Biochemist: A tryptophan on one of the target's strands stands out in this site, with several binder side chains gathered around it. The target is a cysteine-rich secretory family protein from an unclassified Streptomyces, and its partner is a 90-residue minibinder.

The target sequence is MRTTTTLIRRLCAAACAAPLLFAGAAGAGAAVTLAPAASSGEILQLINAERSKANCPALQENAQLTKAAQTFADDASKNHLTNHTGSDGSSYTQRIKDAGYNAGPSAENMSWGTTDAKTIVDGWMNSSGHRGNIVNCSFKDTGVAVSGDYAVQVFASPG

The starting binder is MTPQELIEKILEKMETKEGRKSVVRALKNKPYFEALAKAVGVKTLEELLKVVDEATAEEFKEVVRENVFRSMMFPPPGYDAKEVLKEMLQ

A model of the two together, with the target as the first chain:
């Protein structure tokens, strides 16, 4: 069973890939650098960068979609939701409608467990369904919200 | 219990080899099993349990963080990660 031994070495190699230098204690004593928690603006900026790479037009921020996203982000954060159904049983299409946006096609991405904007966007881009929403060039409008370690992005085009 | 609290308790459970094996068995029929098995280059439950025997707790916890918990952080519609986390804790 040499495969198992090789895999353990591969797991260790990921941790030991860089040459070991006795750099001064500065690297080891690095203070916890307080990275700012993700803002919805930072997430949108990264999303539009990914859309640019895919030759999609930039999404336009829409106040009604942002309201739908914020309502769900707050709900999910408060009620510790790990799916797209609101605590009131609402779907994202219902939340968009309740916020006053008359949508044709629409979609929603969510995340929990991190406040780092790049980690959030990379996580969505590494999932084919979530990536498909981000690089769907037919979407015109978006809303992005954060609440605690939850992030929600709603995508839509007018109906 | 929050999903973060469930994850922390699962990681505590994984400090022991039997805890890590219990977690692996809970994933057997979940989509996360194939991702975890692929990450360590095996295909079967028996092989994955042998990887648990040979890996340190820290090494195996990191594989689970990157291939199971990270995936749960990005739920598609129709999935509920919290239910799988509860099963992993049992």
């Amino acid at each position: 069973m040499r495969t198992t031994t090789t895999l353990i070495r591969r797991l260790c190699a990921a941790a030991c890939a860089a040459p070991l230098l006795f750099a001064g204690a500065a690297g080891a004593g690095a203070a916890v650098t307080l990275a700012p928690a993700a803002s919805s603006g930072e997430i949108l900026q990264l999303i539009n960068a990914e859309r640019s790479k895919a030759n999609c037009p930039a999404l336009q921020e829409n106040a009604q979609l942002t309201k739908a996203a914020q309502t769900f982000a707050d709900d999910a954060s408060k009620n510790h939701l790990t799916n797209h159904t609101g605590s009131d049983g609402s779907s994202y299409t219902q939340r968009i409608k309740d916020a006053g946006y008359n949508a044709g096609p629409s979609a929603e991405n969510m995340s929990w467990g991190t406040t780092d904007a790049k980690t959030i966007v990379d996580g969505w881009m590494n999932s084919s369904g979530h990536r498909g929403n981000i690089v769907n060039c037919s979407f015109k409008d978006t809303g992005v919200a954060v609440s605690g370690d939850y992030a929600v992005q709603v995508f839509a085009s007018p109906g | 219990m929050t999903p973060q609290e469930l994850i922390e308790k699962i990681l505590e459970k994984m400090e022991t080899k039997e805890g890590r094996k219990s977690v692996v068995r809970a994933l057997k029929n979940k989509p996360y099993f194939e991702a975890l098995a692929k990450a360590v280059g095996v295909k079967t439950l028996e092989e994955l349990l042998k990887v648990v025997d040979e890996a340190t707790a820290e090494e195996f916890k990191e594989v689970v963080r990157e291939n199971v918990f990270r995936s749960m952080m990005f739920p598609p519609p129709g999935y509920d990660a919290k239910e799988v986390l509860k099963e992993m804790l049992q």

Structural biologist: That is the target's Trp112. All structures and binding effects we discuss are computed, not measured. Each mutant is made from, and compared with, the best design so far, the incumbent.

Biochemist: What does tyrosine 32 to phenylalanine do, in the binder's third helix?

Structural biologist: It is predicted to stabilize the complex, and this mutant becomes the incumbent. Neither ring keeps contact with the target, so the interface offers no explanation. Removing the hydroxyl may suit the binder's own packing.

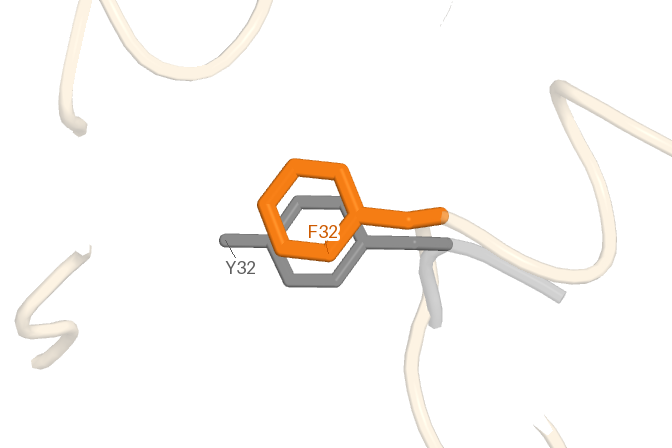
Tyrosine 32 to phenylalanine, old side chain gray and new orange, with no target residue (blue in other close-ups) near enough to draw. Throughout, dashed lines are the polar contacts of just the one model drawn; the text follows the consensus of the predictions, so the two can differ.

Biochemist: And proline 75 to valine, in the loop after helix five?

Structural biologist: Computed binding goes down, so proline stays. Both residues rest against the target's Thr82 and Met110 and hydrogen-bond through their backbone to its His84 and His130. Valine adds packing with Asn83 and, having the amide hydrogen that proline lacks, a backbone bond to Met110. However, it loses Trp112. In this loop as it stands, the gains may not repay losing that contact and proline's rigidity.

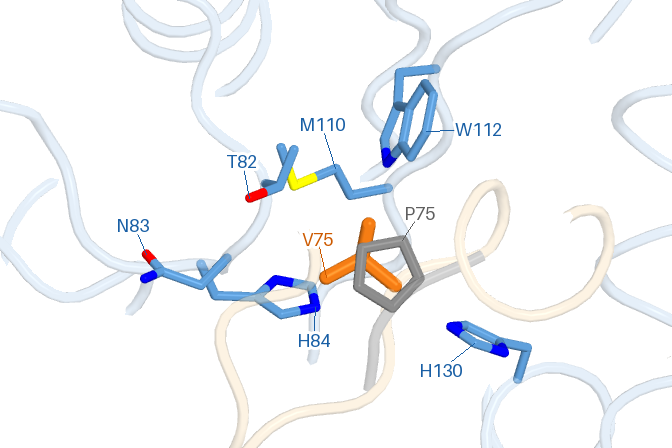
Proline 75 to valine, with target residues including Thr82, Met110 and Trp112.

Biochemist: How about glutamine 4 to leucine, in the first helix?

Structural biologist: Predicted binding is essentially unchanged, and the incumbent remains. A hydrogen bond to the target's Asp149 gives way to packing against its Gly113, apparently an even trade.

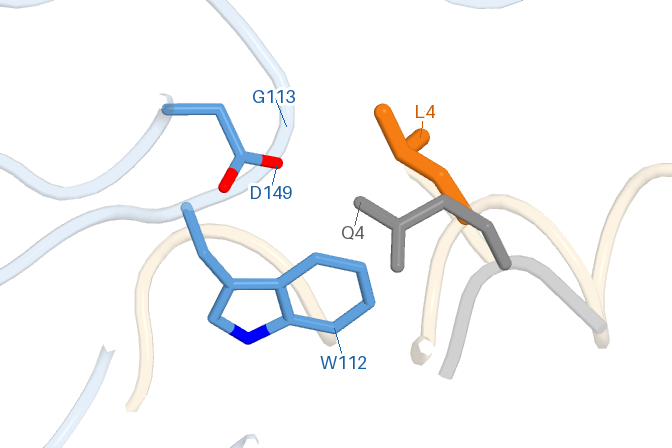
Glutamine 4 to leucine, beside target Trp112, Gly113 and Asp149.

Biochemist: Lysine 50 to histidine, in helix four?

Structural biologist: The modelled interface is about as good as before, so lysine is retained. Neither side chain steadily engages the target, which probably explains the indifference.

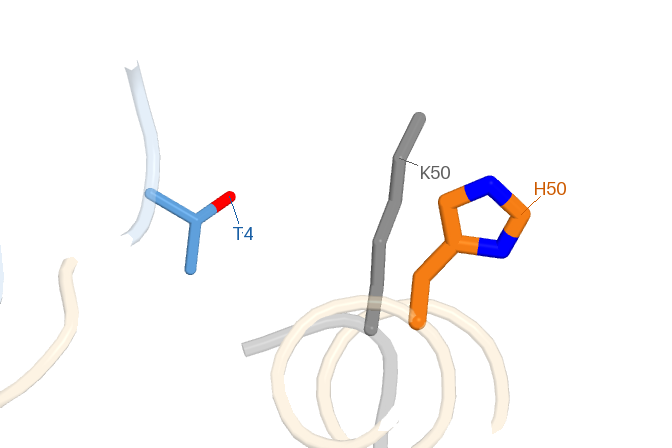
Lysine 50 to histidine, with target Thr4.

Biochemist: What if threonine 56 to serine accompanies proline 75 to valine?

Structural biologist: That mutant is predicted to bind worse and is dropped. Loop position 56 has no lasting target contact either way. Val75 again gives up the target's Trp112 for Asn83 and the Met110 backbone bond, while binder Pro77 loses target His84. The result resembles valine alone, so serine need not be responsible.

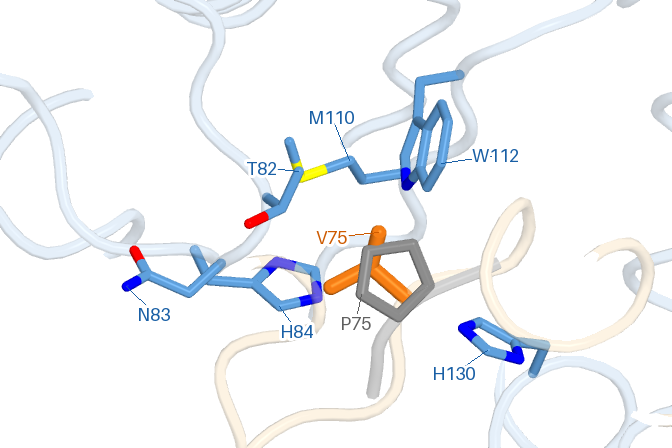
Proline 75 to valine in this double mutant, near target His84, Met110 and Trp112.

Biochemist: What about valine 40 to phenylalanine, in helix three?

Structural biologist: Computed binding holds level, and valine stays. Packing moves from the target's Leu11 to its Ile8, plausibly just swapping one hydrophobic contact for another.

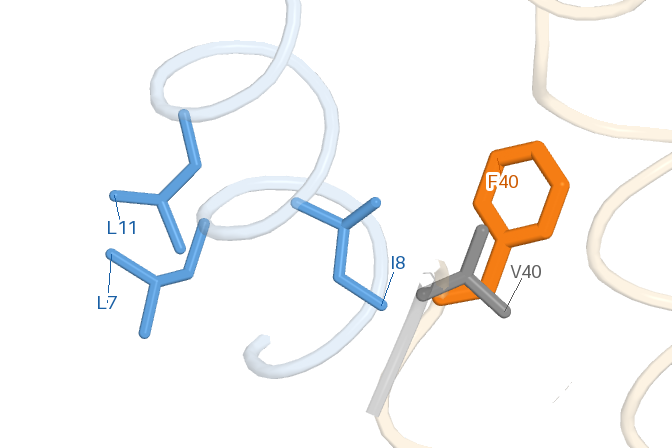
Valine 40 to phenylalanine, alongside target Leu7, Ile8 and Leu11.

Biochemist: And glutamate 54 to tryptophan, in helix four?

Structural biologist: The modelled interface deteriorates, so glutamate is kept. It lies against the target's Thr4, which tryptophan only grazes. A bulky ring may fit beside that small polar residue less well than a flexible, charged chain.

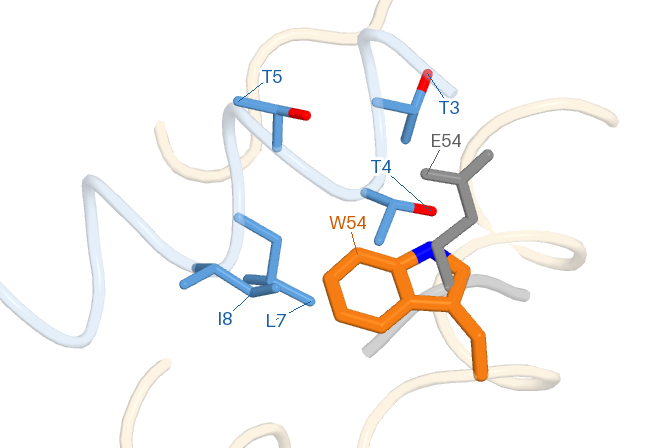
Glutamate 54 to tryptophan, with target Thr4 and its neighbours.

Biochemist: What happens with proline 3 to alanine plus phenylalanine 74 to alanine?

Structural biologist: By the model, this mutant is far less likely to bind, and it is discarded. It cannot be placed reliably on the target. In the incumbent, Pro3 in helix one meets the target's Thr82 and Trp112, while Phe74 reaches from the loop to its Ser111, Ile120, Gly123 and Trp124. Alanine presumably leaves much of that space empty, but the two mutations' effects cannot be separated.

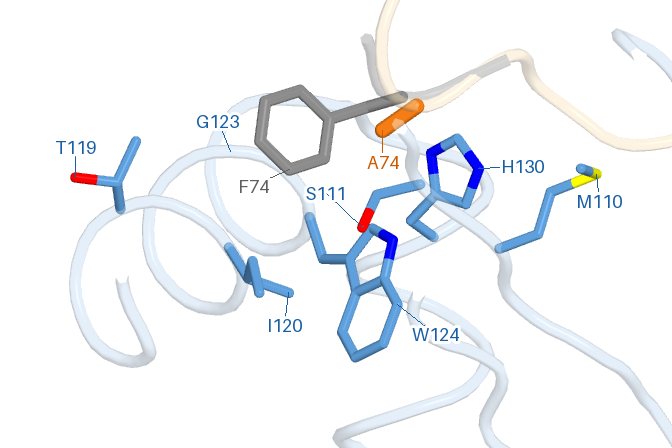
Phenylalanine 74 to alanine, amid target Ser111, Ile120, Gly123 and Trp124.

Biochemist: Valine 51 to phenylalanine, in helix four?

Structural biologist: It is predicted to bind about equally well and is not adopted. Valine has no persistent target contact, and the larger ring merely brushes the target's Ile8, probably too lightly to matter.

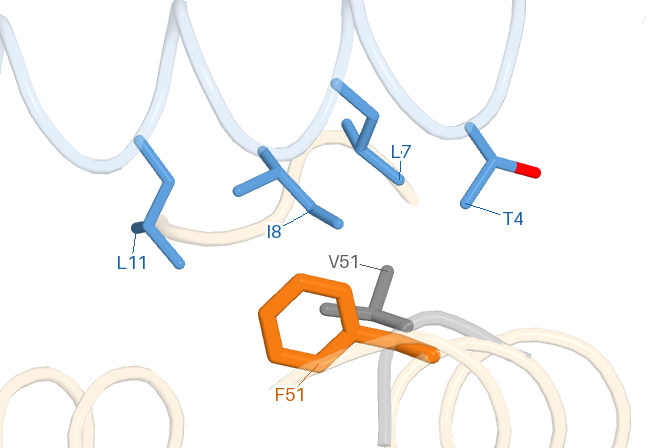
Valine 51 to phenylalanine, with target Thr4, Leu7, Ile8 and Leu11.

Biochemist: How does glycine 41 to threonine fare, in the loop after helix three?

Structural biologist: It is predicted to destabilize the complex severely, so glycine remains. Glycine's backbone hydrogen-bonds to the target's Arg2, whereas the mutant has no trustworthy docked arrangement. The loop may need a backbone shape that is easy for glycine and strained for a branched residue.

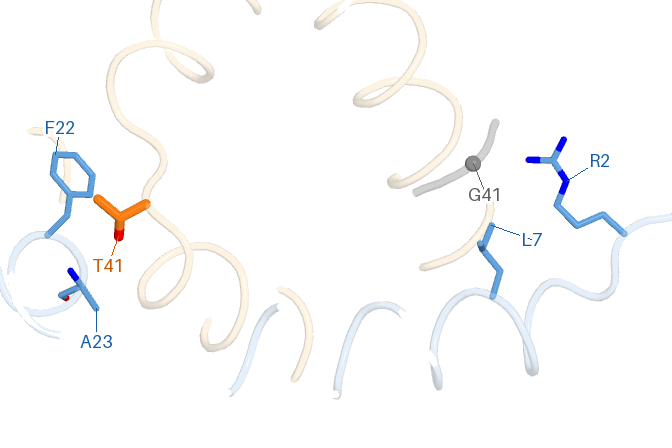
Glycine 41 to threonine, overlaid on the earlier design's pose, near target Arg2, Leu7, Phe22 and Ala23.

Biochemist: And glutamine 4 to leucine together with proline 75 to valine?

Structural biologist: Computed binding hardly moves, and the incumbent stands. Leu4 exchanges the target's Asp149 for Gly113. Val75 lies against target Asn83 and Met110, without proline's histidine hydrogen bonds or its Thr82 and Trp112 packing. Binder Met72 gains packing with Trp112, while binder Pro77 and Asp80 lose theirs with target His84 and Asn83. Leucine seems to offset valine's cost.

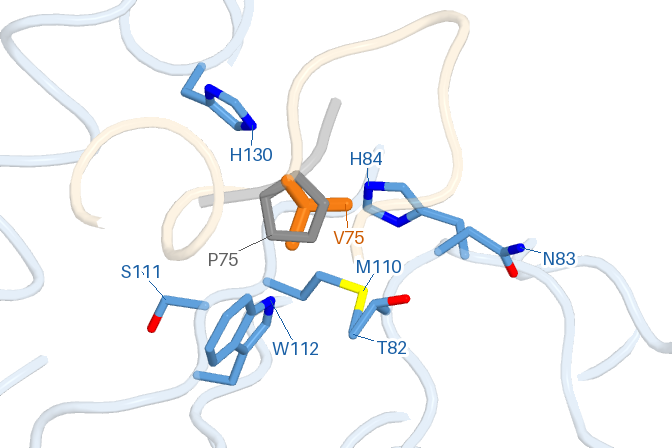
Proline 75 to valine in this pairing, with target Asn83, Met110, Trp112 and His130.

Biochemist: What about arginine 70 to threonine, in helix five?

Structural biologist: The model makes this mutant less likely to bind, so arginine stays. Contacts do not explain it, since neither residue holds onto the target. Threonine is a poorer helix former and might unsettle the approach to the binding loop.

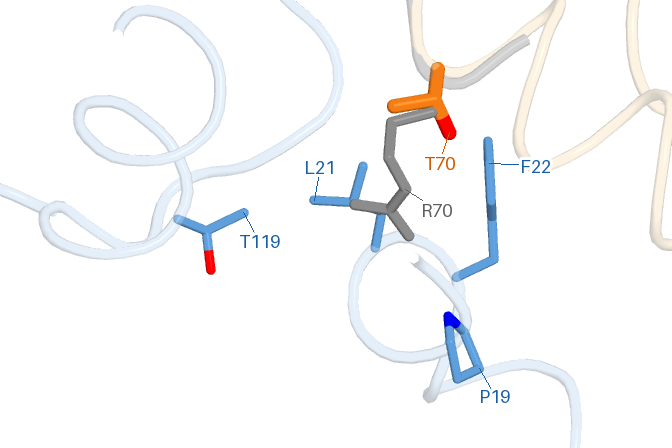
Arginine 70 to threonine, with target Pro19, Leu21, Phe22 and Thr119.

Biochemist: Aspartate 80 to asparagine, in the loop before helix six?

Structural biologist: There is no appreciable change in predicted binding, and aspartate is retained. Asparagine still hydrogen-bonds to the target's Thr82 and leans on its Asn83, but loses the hydrogen bond to the latter. That bond and the charge both look dispensable.

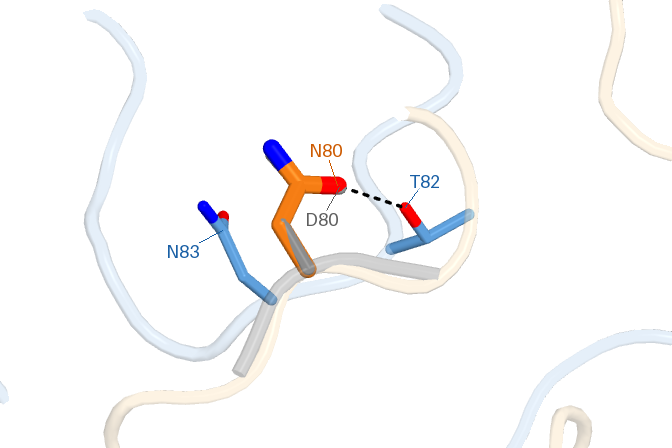
Aspartate 80 to asparagine, beside target Thr82 and Asn83.

Biochemist: And proline 76 to threonine, in the same loop?

Structural biologist: The modelled interface improves, making this the incumbent. Proline skims the target's His84 and His130, and threonine just as lightly meets its Ser127 and His130. The binder shifts position, and its Pro77 leaves His84. Such faint contacts explain little, though a less constrained loop may settle more comfortably.

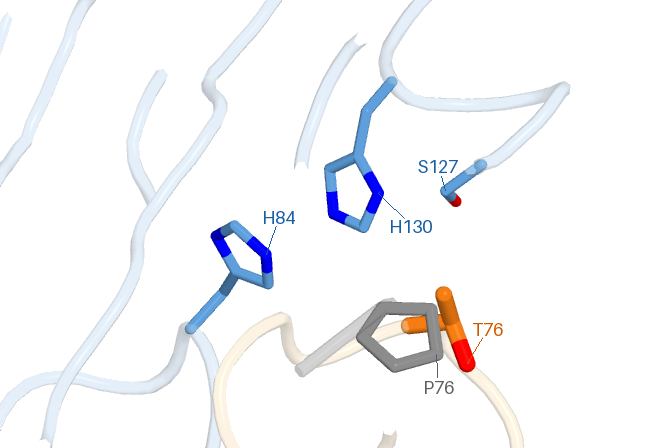
Proline 76 to threonine, near target His84, Ser127 and His130.

Biochemist: On that background, what do glutamine 4 to leucine and proline 75 to valine do?

Structural biologist: Computed binding goes up, and both mutations are carried forward. Leu4 trades glutamine's contacts with the target's Trp112 and Asp149 for Gly113. Val75 loses Trp112 but keeps target Thr82, Met110 and His130, adding Asn83 and the backbone bond to Met110. The binder shifts again, its Val63 settling against target Leu11 and its Met72 against Trp112. This pair was neutral with Pro76, so Thr76 may give the loop the freedom to exploit it.

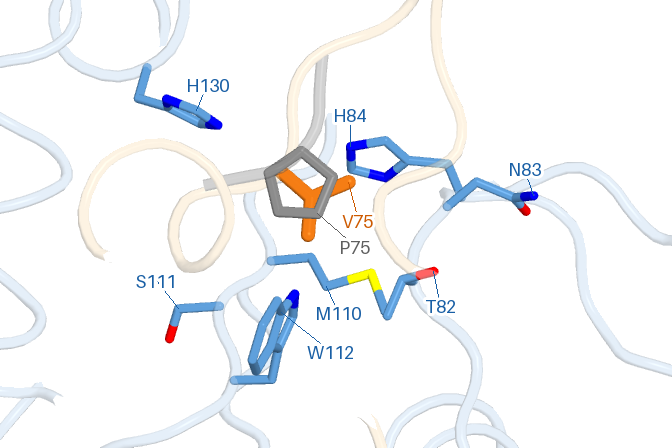
Proline 75 to valine, with target Thr82, Asn83, Met110, Trp112 and His130.

Biochemist: Which design comes out best overall?

Structural biologist: The one carrying Leu4, Phe32, Val75 and Thr76. It is predicted to bind far better than the start, with a confidently modelled interface.

Its sequence is MTPLELIEKILEKMETKEGRKSVVRALKNKPFFEALAKAVGVKTLEELLKVVDEATAEEFKEVVRENVFRSMMFVTPGYDAKEVLKEMLQ

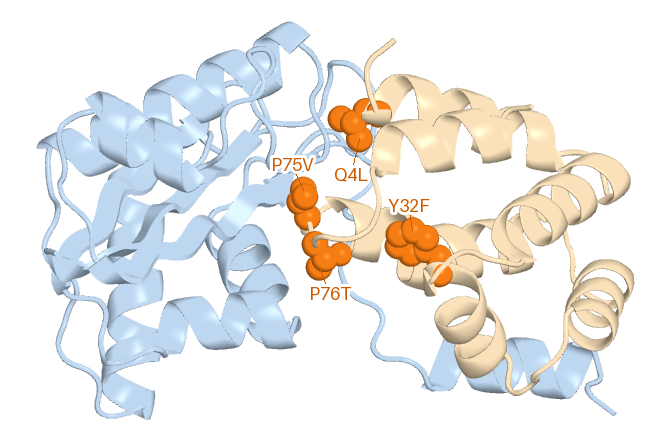
The whole final complex, target pale blue and binder pale orange, with side chains that differ from the start as orange spheres.

Biochemist: So what does this target want from a binder?

Structural biologist: The predictions favor a segment whose backbone hydrogen-bonds to the target strand at Met110 and Trp112, with the binder's nonpolar Pro3, Ile7, Met72 and Met73 around that tryptophan. An aromatic residue at binder position 74 sits against target Ile120 and Trp124. Polar binder residues at 80 and 82 hydrogen-bond to the target's His80, Thr82 and Asn83, and small hydrophobic ones at 40, 51 and 63 meet its Leu7 and Leu11.

Within the binder, the predictions also favor Phe32, Thr76 and, once that threonine is present, Leu4 with Val75. They argue against Val75 alone, threonine at 41 or 70, tryptophan at 54, and trimming Pro3 and Phe74 together. Larger rings at 40 or 51 bring no computed gain.